# Editing a minibinder against RNA polymerase subunit sigma-24

The target was RNA polymerase subunit sigma-24 from Bacteroidales.

Target sequence: MESKEFRKRIIPLGQKLFRYASGLLHDSQEAEDVVQDIFIKLWNMRDRIEEVKNLDAFTFRMTRNLCLDKIKARRIRFFGDPGEAGVPEPEVYERNPEEQTELKDTISKIHGIINNLPEQQKSIIHLRDVEEYSYEEISEMMGMEINAVRVTLSRARRTVREMLSKIHQPWKI

Starting binder: MTLREKIREEIRKLFFLSFNKRYLKFAIKIMKWFNDDDDDDDIRKIIKRWEKEVKELEERIKKVEKILDELEDKE

The predicted pose of the binder on its target:
């Protein structure tokens, strides 16, 4: 497989993995490093990629393992650091600094809320509501029955809604 | 400077733009969930503003994708 063909096939996957890794690591540089490591592994097996029945599930699990290893290596990492979410600095079109700050704050808040969920809830709400995978795809990725996925998702959405409503109070002027 | 460095830079831009787009779309989904049987005009205005931002991010993503295609054709 040629380098150009490989990149075209793998870049959309890399976007998904970057978003997931960013959520786990709270550090955009580390998330980039994880995705790069995944790309290197995929390149080394590029002639066997067609043999992988579900590439998304395979790479999602690899990404999760790499992220968990990085988290374990830290040992001193504090929980709930949404202010340092590692959100990439957007290339901003807006000329109004106040609108730019509001958008960045909103993304950081949502990212932080997801990161505080229990691991299984976090993964499922991310896969369903951020990445828009089907229930069948998520069932395969997580190794869970579809009904268990639905129940877990319902719990995750309720928790996110509750957390956001506590923060959303500043929206009432 | 080098062709490979330019390609890497555009891929990085794509990752950051796609991150912002997807999380903003998620934020919109959550806000609509709050507003599902509600007439809160302030929430509707916020949603409309964010939907405009999503469209602008999509346009920027398309530009980066076009640049990537052109750079890869030179490779």
């Amino acid at each position: 497989m040629e380098s150009k063909e490989f990149r075209k096939r793998i870049i959309p996957l890399g976007q998904k993995l970057f978003r997931y890794a960013s959520g786990l690591l709270h550090d955009s540089q580390e998330a980039e490093d994880v995705v790069q490591d995944i790309f290197i592994k995929l390149w080394n097996m590029r002639d066997r990629i067609e043999e992988v029945k579900n590439l998304d599930a395979f790479t999602f699990r690899m990404t999760r393992n790499l992220c968990l290893d990085k988290i374990k290596a830290r040992r001193i990492r504090f929980f709930g650091d949404p202010g340092e979410a590692g959100v990439p600095e957007p290339e901003v079109y807006e000329r109004n600094p106040e609108e730019q700050t509001e958008l960045k704050d909103t993304i950081s808040k949502i990212h932080g809320i997801i990161n505080n969920l229990p691991e299984q809830q976090k993964s499922i709400i991310h896969l369903r509501d951020v990445e828009e995978y089907s229930y069948e795809e998520i069932s395969e990725m997580m190794g869970m029955e579809i009904n268990a996925v639905r129940v877990t998702l319902s719990r995750a959405r309720r928790t996110v809604r509750e957390m956001l409503s506590k923060i959303h109070q500043p929206w009432k002027i | 400077m080098t062709l490979r460095e330019k390609i890497r830079e555009e891929i990085r831009k794509l990752f950051f733009l796609s991150f912002n787009k997807r999380y903003l779309k998620f934020a919109i989904k959550i806000m609509k969930w709050f507003n599902d049987d509600d007439d809160d005009d302030d929430i509707r205005k916020i949603i409309k503003r964010w939907e405009k931002e999503v469209k602008e991010l999509e346009e920027r993503i398309k530009k980066v994708e076009k640049i990537l295609d052109e750079l890869e054709d030179k490779e």

All structures and binding outcomes here were computed, not measured.

## Mutant 1

Together, p.Phe19Ile and p.Ala27Asp were predicted to weaken binding relative to the starting design, which remained the reference. Ile19 kept the old ring's contacts with target Phe18 and Arg19 but lost Ser22 and His111. Asp27 formed a salt bridge with target Arg95 and a hydrogen bond to His111, yet the binder moved and its Leu24 left target Leu103. The new polar contacts may not have repaid the lost packing.

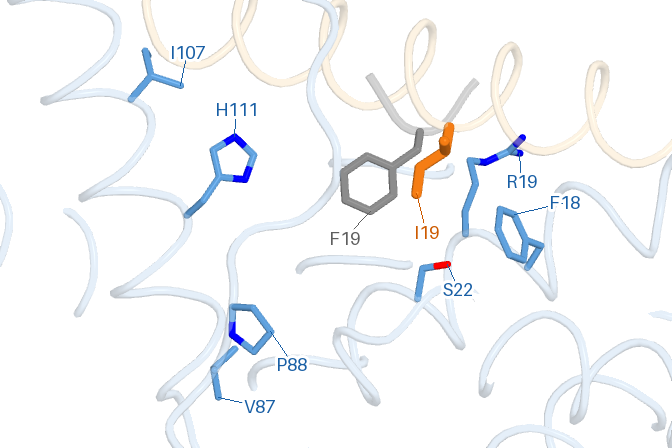
The p.Phe19Ile edit, with the old side chain in gray, the new in orange, and target residues including Phe18, Arg19 and His111 in blue. These views use one predicted model apiece and draw its polar contacts as dashes; the text follows the consensus of the predictions, so the two can differ.

## Mutant 2

The combination of p.Phe34Glu, p.Glu53Lys, p.Arg60Tyr and p.Asp73Pro was predicted to be tolerated, with no clear gain, and was not kept. Phe34 had rested against target Arg161, Leu164 and Ser165, whereas Glu34 held only Arg161. Lys53 settled against target Leu103, Pro73 traded a salt bridge with target Lys4 for a backbone hydrogen bond, and position 60 stayed peripheral. Gains and losses may have cancelled.

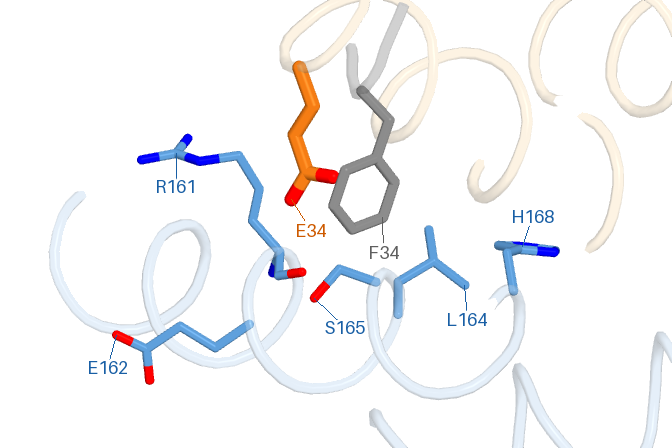
The p.Phe34Glu edit beside target Arg161, Leu164 and Ser165.

## Mutant 3

With p.Arg8Leu and p.Glu75Gln, predicted binding was reduced. Neutral Gln75 gave up the salt bridge to target Arg7 and only grazed Ser3, while binder position 8 made no lasting contact in either form. The bridge is an incomplete explanation, since mutant 2 had also lost it without an overall penalty.

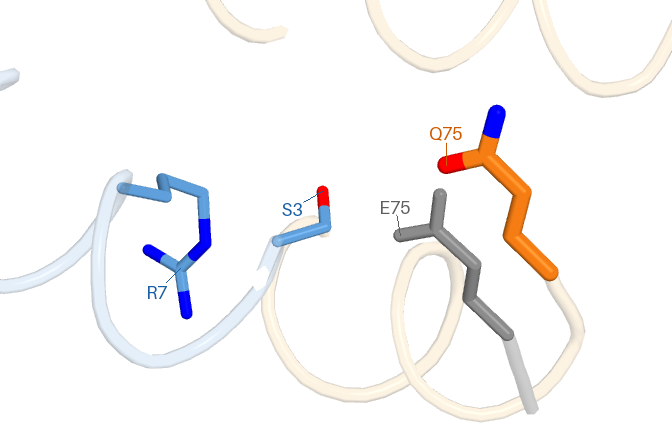
The p.Glu75Gln edit near target Ser3 and Arg7.

## Mutant 4

The edits p.Ile7Glu and p.Trp33Glu were predicted to be damaging. Glu7 gained a salt bridge with target Arg7, and position 33 only brushed target Arg161 before and after. Nearby, binder Lys29 lost its hydrogen bond to the backbone of target Asp129 and approached the target's positively charged Arg157. These indirect changes may have outweighed the new bridge.

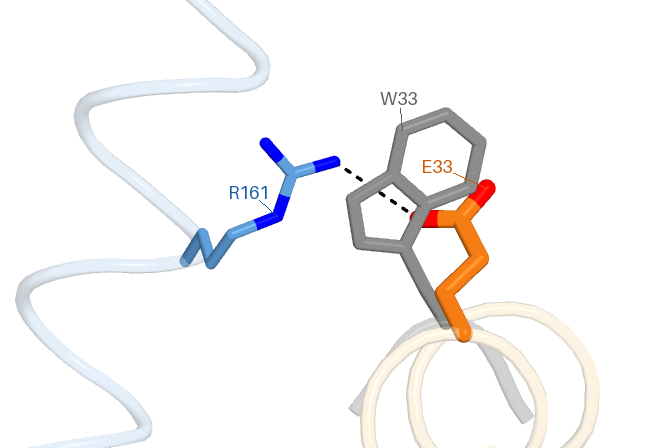
The p.Trp33Glu edit with target Arg161.

## Mutant 5

After p.Phe19Tyr, p.Phe34Ile, p.Glu53His and p.Glu75Leu, the modelled interface improved, and this mutant became the reference. Tyr19 preserved the ring's packing against target Phe18, Arg19, Ser22 and His111 and, now bearing a hydroxyl, added a hydrogen bond to His111. His53 lay against target Glu99, an acidic neighbour that plausibly suited it better than glutamate.

Ile34 retained only target Leu164, and Leu75 surrendered the bridge to target Arg7. All four edits were carried forward, though none could be credited individually.

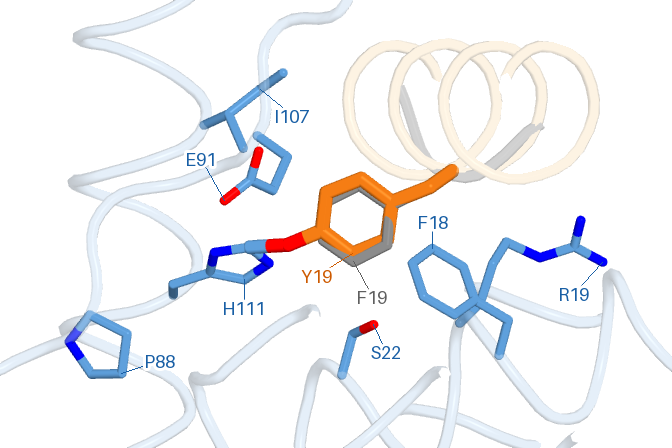
The p.Phe19Tyr edit among target Phe18, Arg19, Ser22 and His111.

## Mutant 6

The mutant carrying p.Leu24Pro, p.Ala27Met, p.Met31Gln and p.Ile34Phe was expected to be a much weaker binder. Pro24 lost leucine's contact with target Leu103, and the binder sat differently. New contacts did not compensate: Met27 reached target Ile110 and Ile173, Gln31 hydrogen-bonded to the backbone of target Trp171, and Phe34 added target Arg161 and Trp171. Proline, which interrupts helical hydrogen bonding, was a plausible culprit inside the binder's first helix.

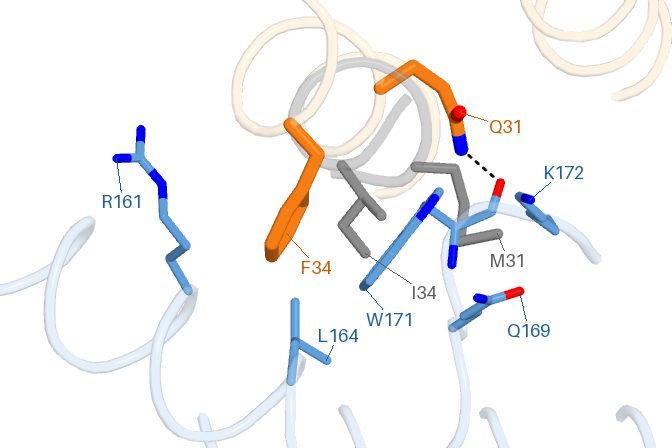
The p.Ile34Phe and p.Met31Gln edits near target Arg161, Leu164 and Trp171.

## Mutant 7

Pairing p.Tyr19Asn with p.Arg22His left predicted binding essentially unchanged, so the reference stood. Asn19 lost target Ser22 and His111. His22 gave up arginine's salt bridge to target Glu132 and hydrogen bond to the Val130 backbone, but replaced a like-charge encounter with target Arg19 with a hydrogen bond. That relief may have offset the losses.

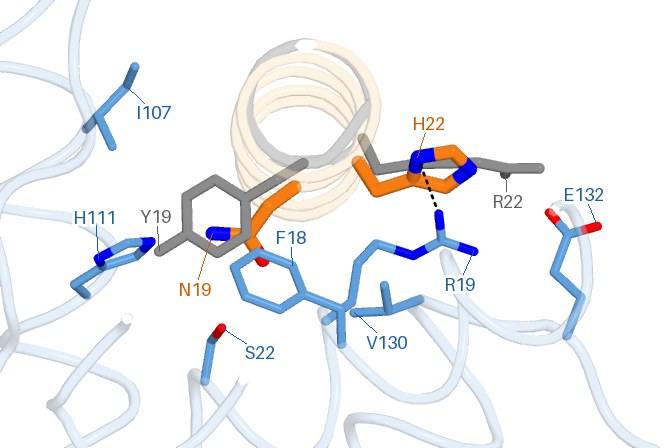
The p.Tyr19Asn and p.Arg22His edits with target Arg19, His111 and Glu132.

## Mutant 8

With p.Leu14Trp, p.Ile34Ala, p.Ile46Val and p.Glu72Trp, the modelled interface deteriorated sharply. Trp14 extended beyond target Gln15 to Ile11 and Pro12, while Trp72 exchanged a salt bridge with target Arg7 for packing against Arg7 and Ile11. The binder's own Ile11 lost its hold on target Ile11, suggesting that the bulky rings crowded it out. Ala34 no longer reached target Leu164, and Val46 lost only marginal contacts.

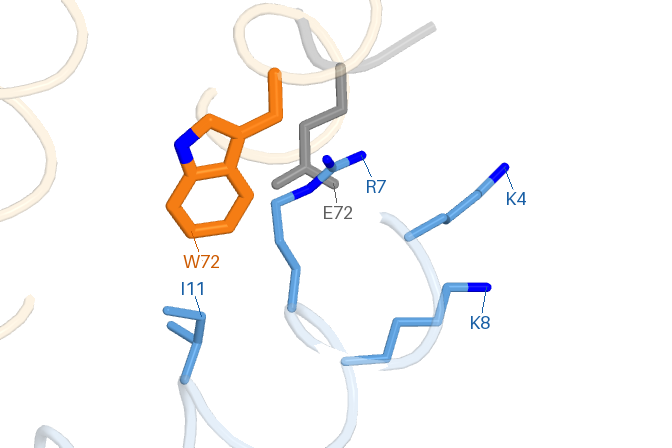
The p.Glu72Trp edit beside target Lys4, Arg7 and Ile11.

## Mutant 9

The reversion p.Tyr19Phe, made with p.Ile43Phe, was predicted to be tolerated but did not displace the reference. Phe19 lost the hydrogen bond to target His111, kept the ring's packing and added target Val87 and Pro88. Phe43 had no consistent partner on the target. The tyrosine hydroxyl therefore appeared dispensable in this setting.

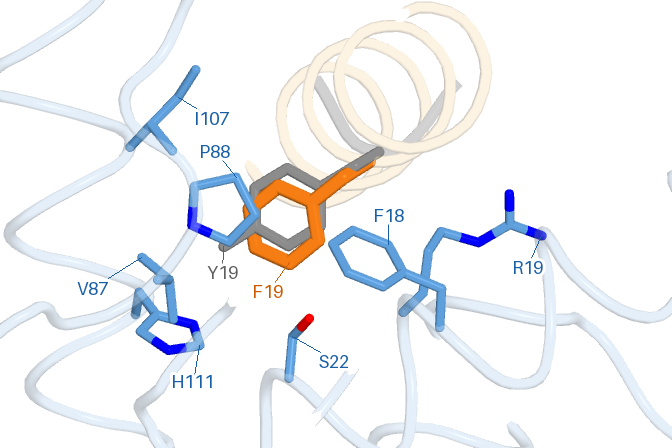
The p.Tyr19Phe edit among target Phe18, Val87, Pro88 and His111.

## Mutant 10

Combining p.Phe16Val, p.Phe26Gln, p.Asp40Thr and p.Arg49Ala was predicted to weaken binding greatly. Phe26 had occupied a largely hydrophobic patch formed by target Ile110, Ile114, Ile125, Asp129 and Val130. Gln26 kept only Ile114 and Val130 there, while hydrogen-bonding to target His111.

Val16 lost most of the old ring's packing around target Phe18, and Thr40 and Ala49 dropped salt bridges to target Lys172 and Glu102, respectively. The binder also changed position. Losing the rings probably mattered, but their share could not be separated.

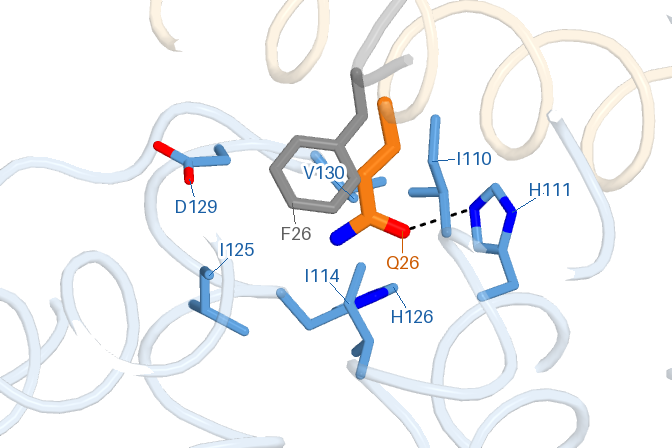
The p.Phe26Gln edit facing target Ile110, His111, Ile114, Ile125 and Val130.

## Mutant 11

The set p.Arg12Glu, p.Ser18Gln, p.Arg60Pro and p.Glu72Lys was predicted to be severely damaging. The binder could not be placed reliably, so only the old contacts offered clues. Arg12 had paired with target Glu32, and Glu72 with target Arg7, so both reversals risked repulsion. Gln18 enlarged a serine that had hydrogen-bonded to target Gln15 and Arg19, and Pro60 may have disrupted the binder's second helix.

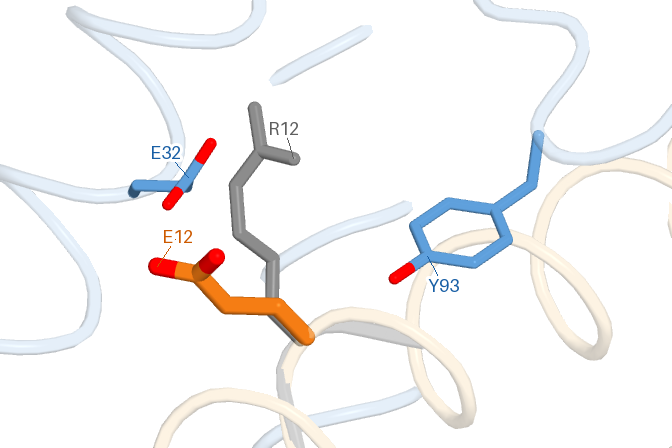
The p.Arg12Glu edit, overlaid on the reference's pose, near target Glu32 and Tyr93.

## Mutant 12

After p.Phe15Val, p.Arg22Ile, p.Ile30Leu and p.Arg60Ala, predicted binding was greatly reduced. Phe15 had nestled among target Gly14, Gln15, Phe18, Val35 and Phe39. Valine reached only Gln15, probably leaving that hydrophobic site underfilled. Ile22 lost arginine's polar links, and binder Arg12 parted from target Glu32. Leu30 preserved contact with target Val160 and Leu164, and position 60 had little contact to lose.

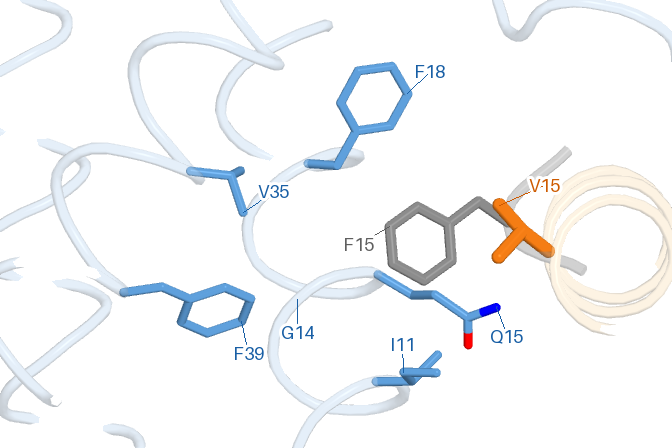
The p.Phe15Val edit facing target Gln15, Phe18, Val35 and Phe39.

## Mutant 13

The pair p.Lys13Met and p.Ser18Leu was expected to give a far weaker binder. No dependable arrangement of the complex emerged. Lys13 had not engaged the target consistently, which pointed suspicion at position 18: leucine is bulkier than serine, and its side chain cannot hydrogen-bond to target Gln15 or Arg19.

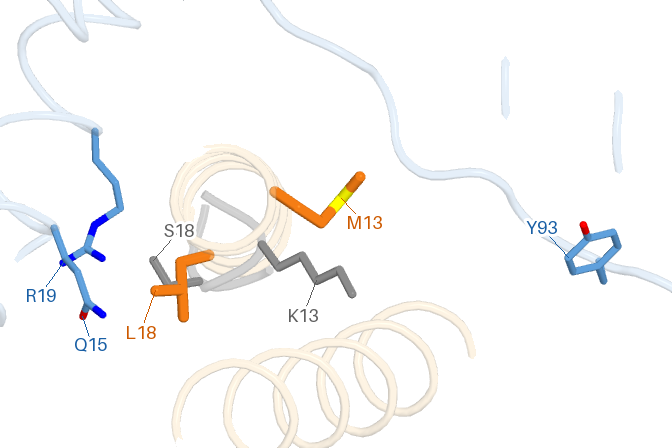
The p.Ser18Leu and p.Lys13Met edits with target Gln15, Arg19 and Tyr93.

## Mutant 14

Introducing p.Ser18Tyr and p.Arg22Trp was predicted to weaken binding drastically. Again the binder's placement was uncertain. The original residues sat one helical turn apart and both contacted target Arg19, so the large rings may have lacked room. Tryptophan also could not reproduce the salt bridge to target Glu132.

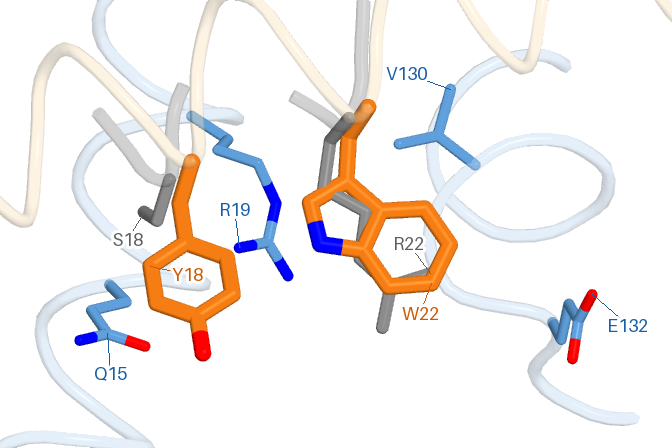
The p.Arg22Trp and p.Ser18Tyr edits with target Gln15, Arg19, Val130 and Glu132.

## Mutant 15

With p.Phe16His, p.Tyr19Phe, p.Tyr23Ile and p.Asp37Gln, the modelled interface deteriorated. Tyr23 had contacted target Ile110, His111 and Val130 and hydrogen-bonded to His126, whereas isoleucine retained only Ile110. His16 kept target Phe18 and hydrogen-bonded to Glu32 but covered less surface, and Gln37 merely skimmed target Arg161. Because Phe19 had been tolerated in mutant 9, positions 16 and 23 were the likelier causes.

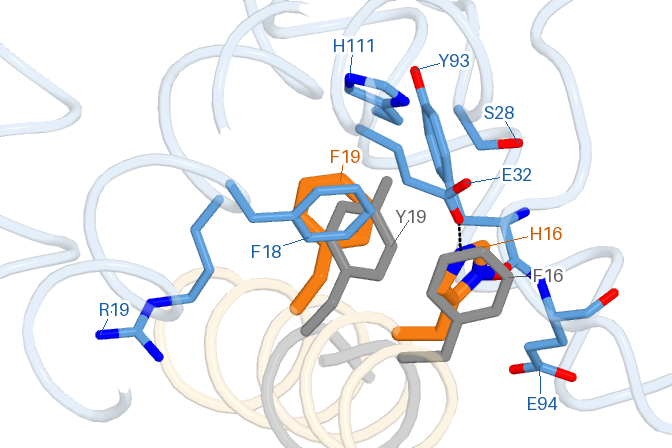
The p.Tyr19Phe and p.Phe16His edits near target Phe18, Glu32 and His111.

## Mutant 16

Together, p.Arg22His and p.Met31Gln were predicted to strengthen binding, and both entered the reference. His22 again hydrogen-bonded to target Arg19, where arginine had brought like charges together. It relinquished target Glu132, but binder Lys29 moved its salt bridge there from target Asp129. Gln31 lay against target Trp171, as methionine had. Reduced repulsion may have helped, although neither edit was tested alone.

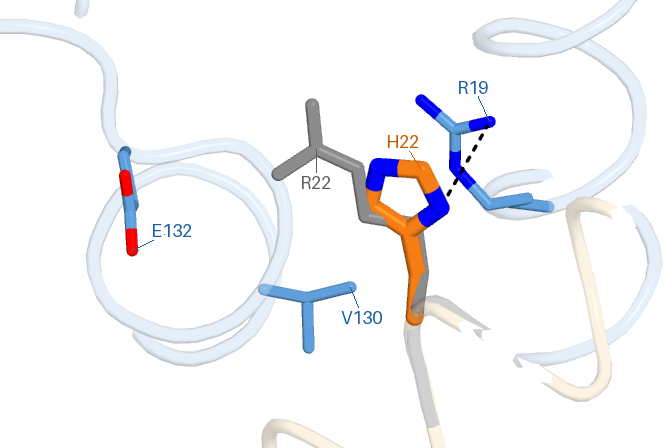
The p.Arg22His edit beside target Arg19, Val130 and Glu132.

## The resulting design

Mutant 16 was the best overall, with predicted binding greatly improved over the start. It carried p.Phe19Tyr, p.Arg22His, p.Met31Gln, p.Phe34Ile, p.Glu53His and p.Glu75Leu.

Final binder: MTLREKIREEIRKLFFLSYNKHYLKFAIKIQKWINDDDDDDDIRKIIKRWEKHVKELEERIKKVEKILDELEDKL

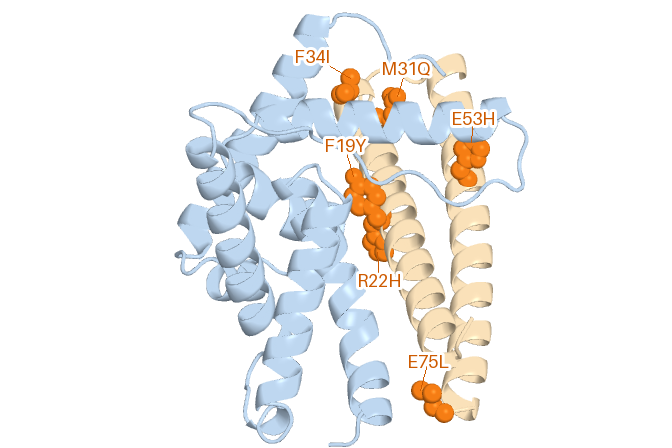
The whole final complex, with the target in pale blue, the binder in pale orange and side chains that differ from the start as orange spheres.

## What this target wants from a binder

The predictions favored an aromatic face on the binder's first helix: Phe15 against target Phe18, Val35 and Phe39; Phe16 beside target Phe18; Tyr23 reaching target His126; and Phe26 among target Ile110, Ile114, Ile125 and Val130. Every mutant that shrank one of these rings had weaker predicted binding, though always alongside other edits. Binder position 19 accepted tyrosine or phenylalanine, and even asparagine when paired with His22.

Around target Arg19, the models favored modestly sized hydrogen-bonding partners, namely serine at binder position 18 and histidine at 22. The favored design also placed Gln31 against target Trp171, hydrophobic Ile34 against target Leu164 and His53 against target Glu99. It kept Arg12 and Arg49 paired with target Glu32 and Glu102, respectively.

The predictions argued against enlarging Ser18 and, less directly, against mid-helix prolines, charge reversals at binder positions 12 and 72, and tryptophans crowding target Ile11. They favored adding polar contacts while preserving the central aromatic packing.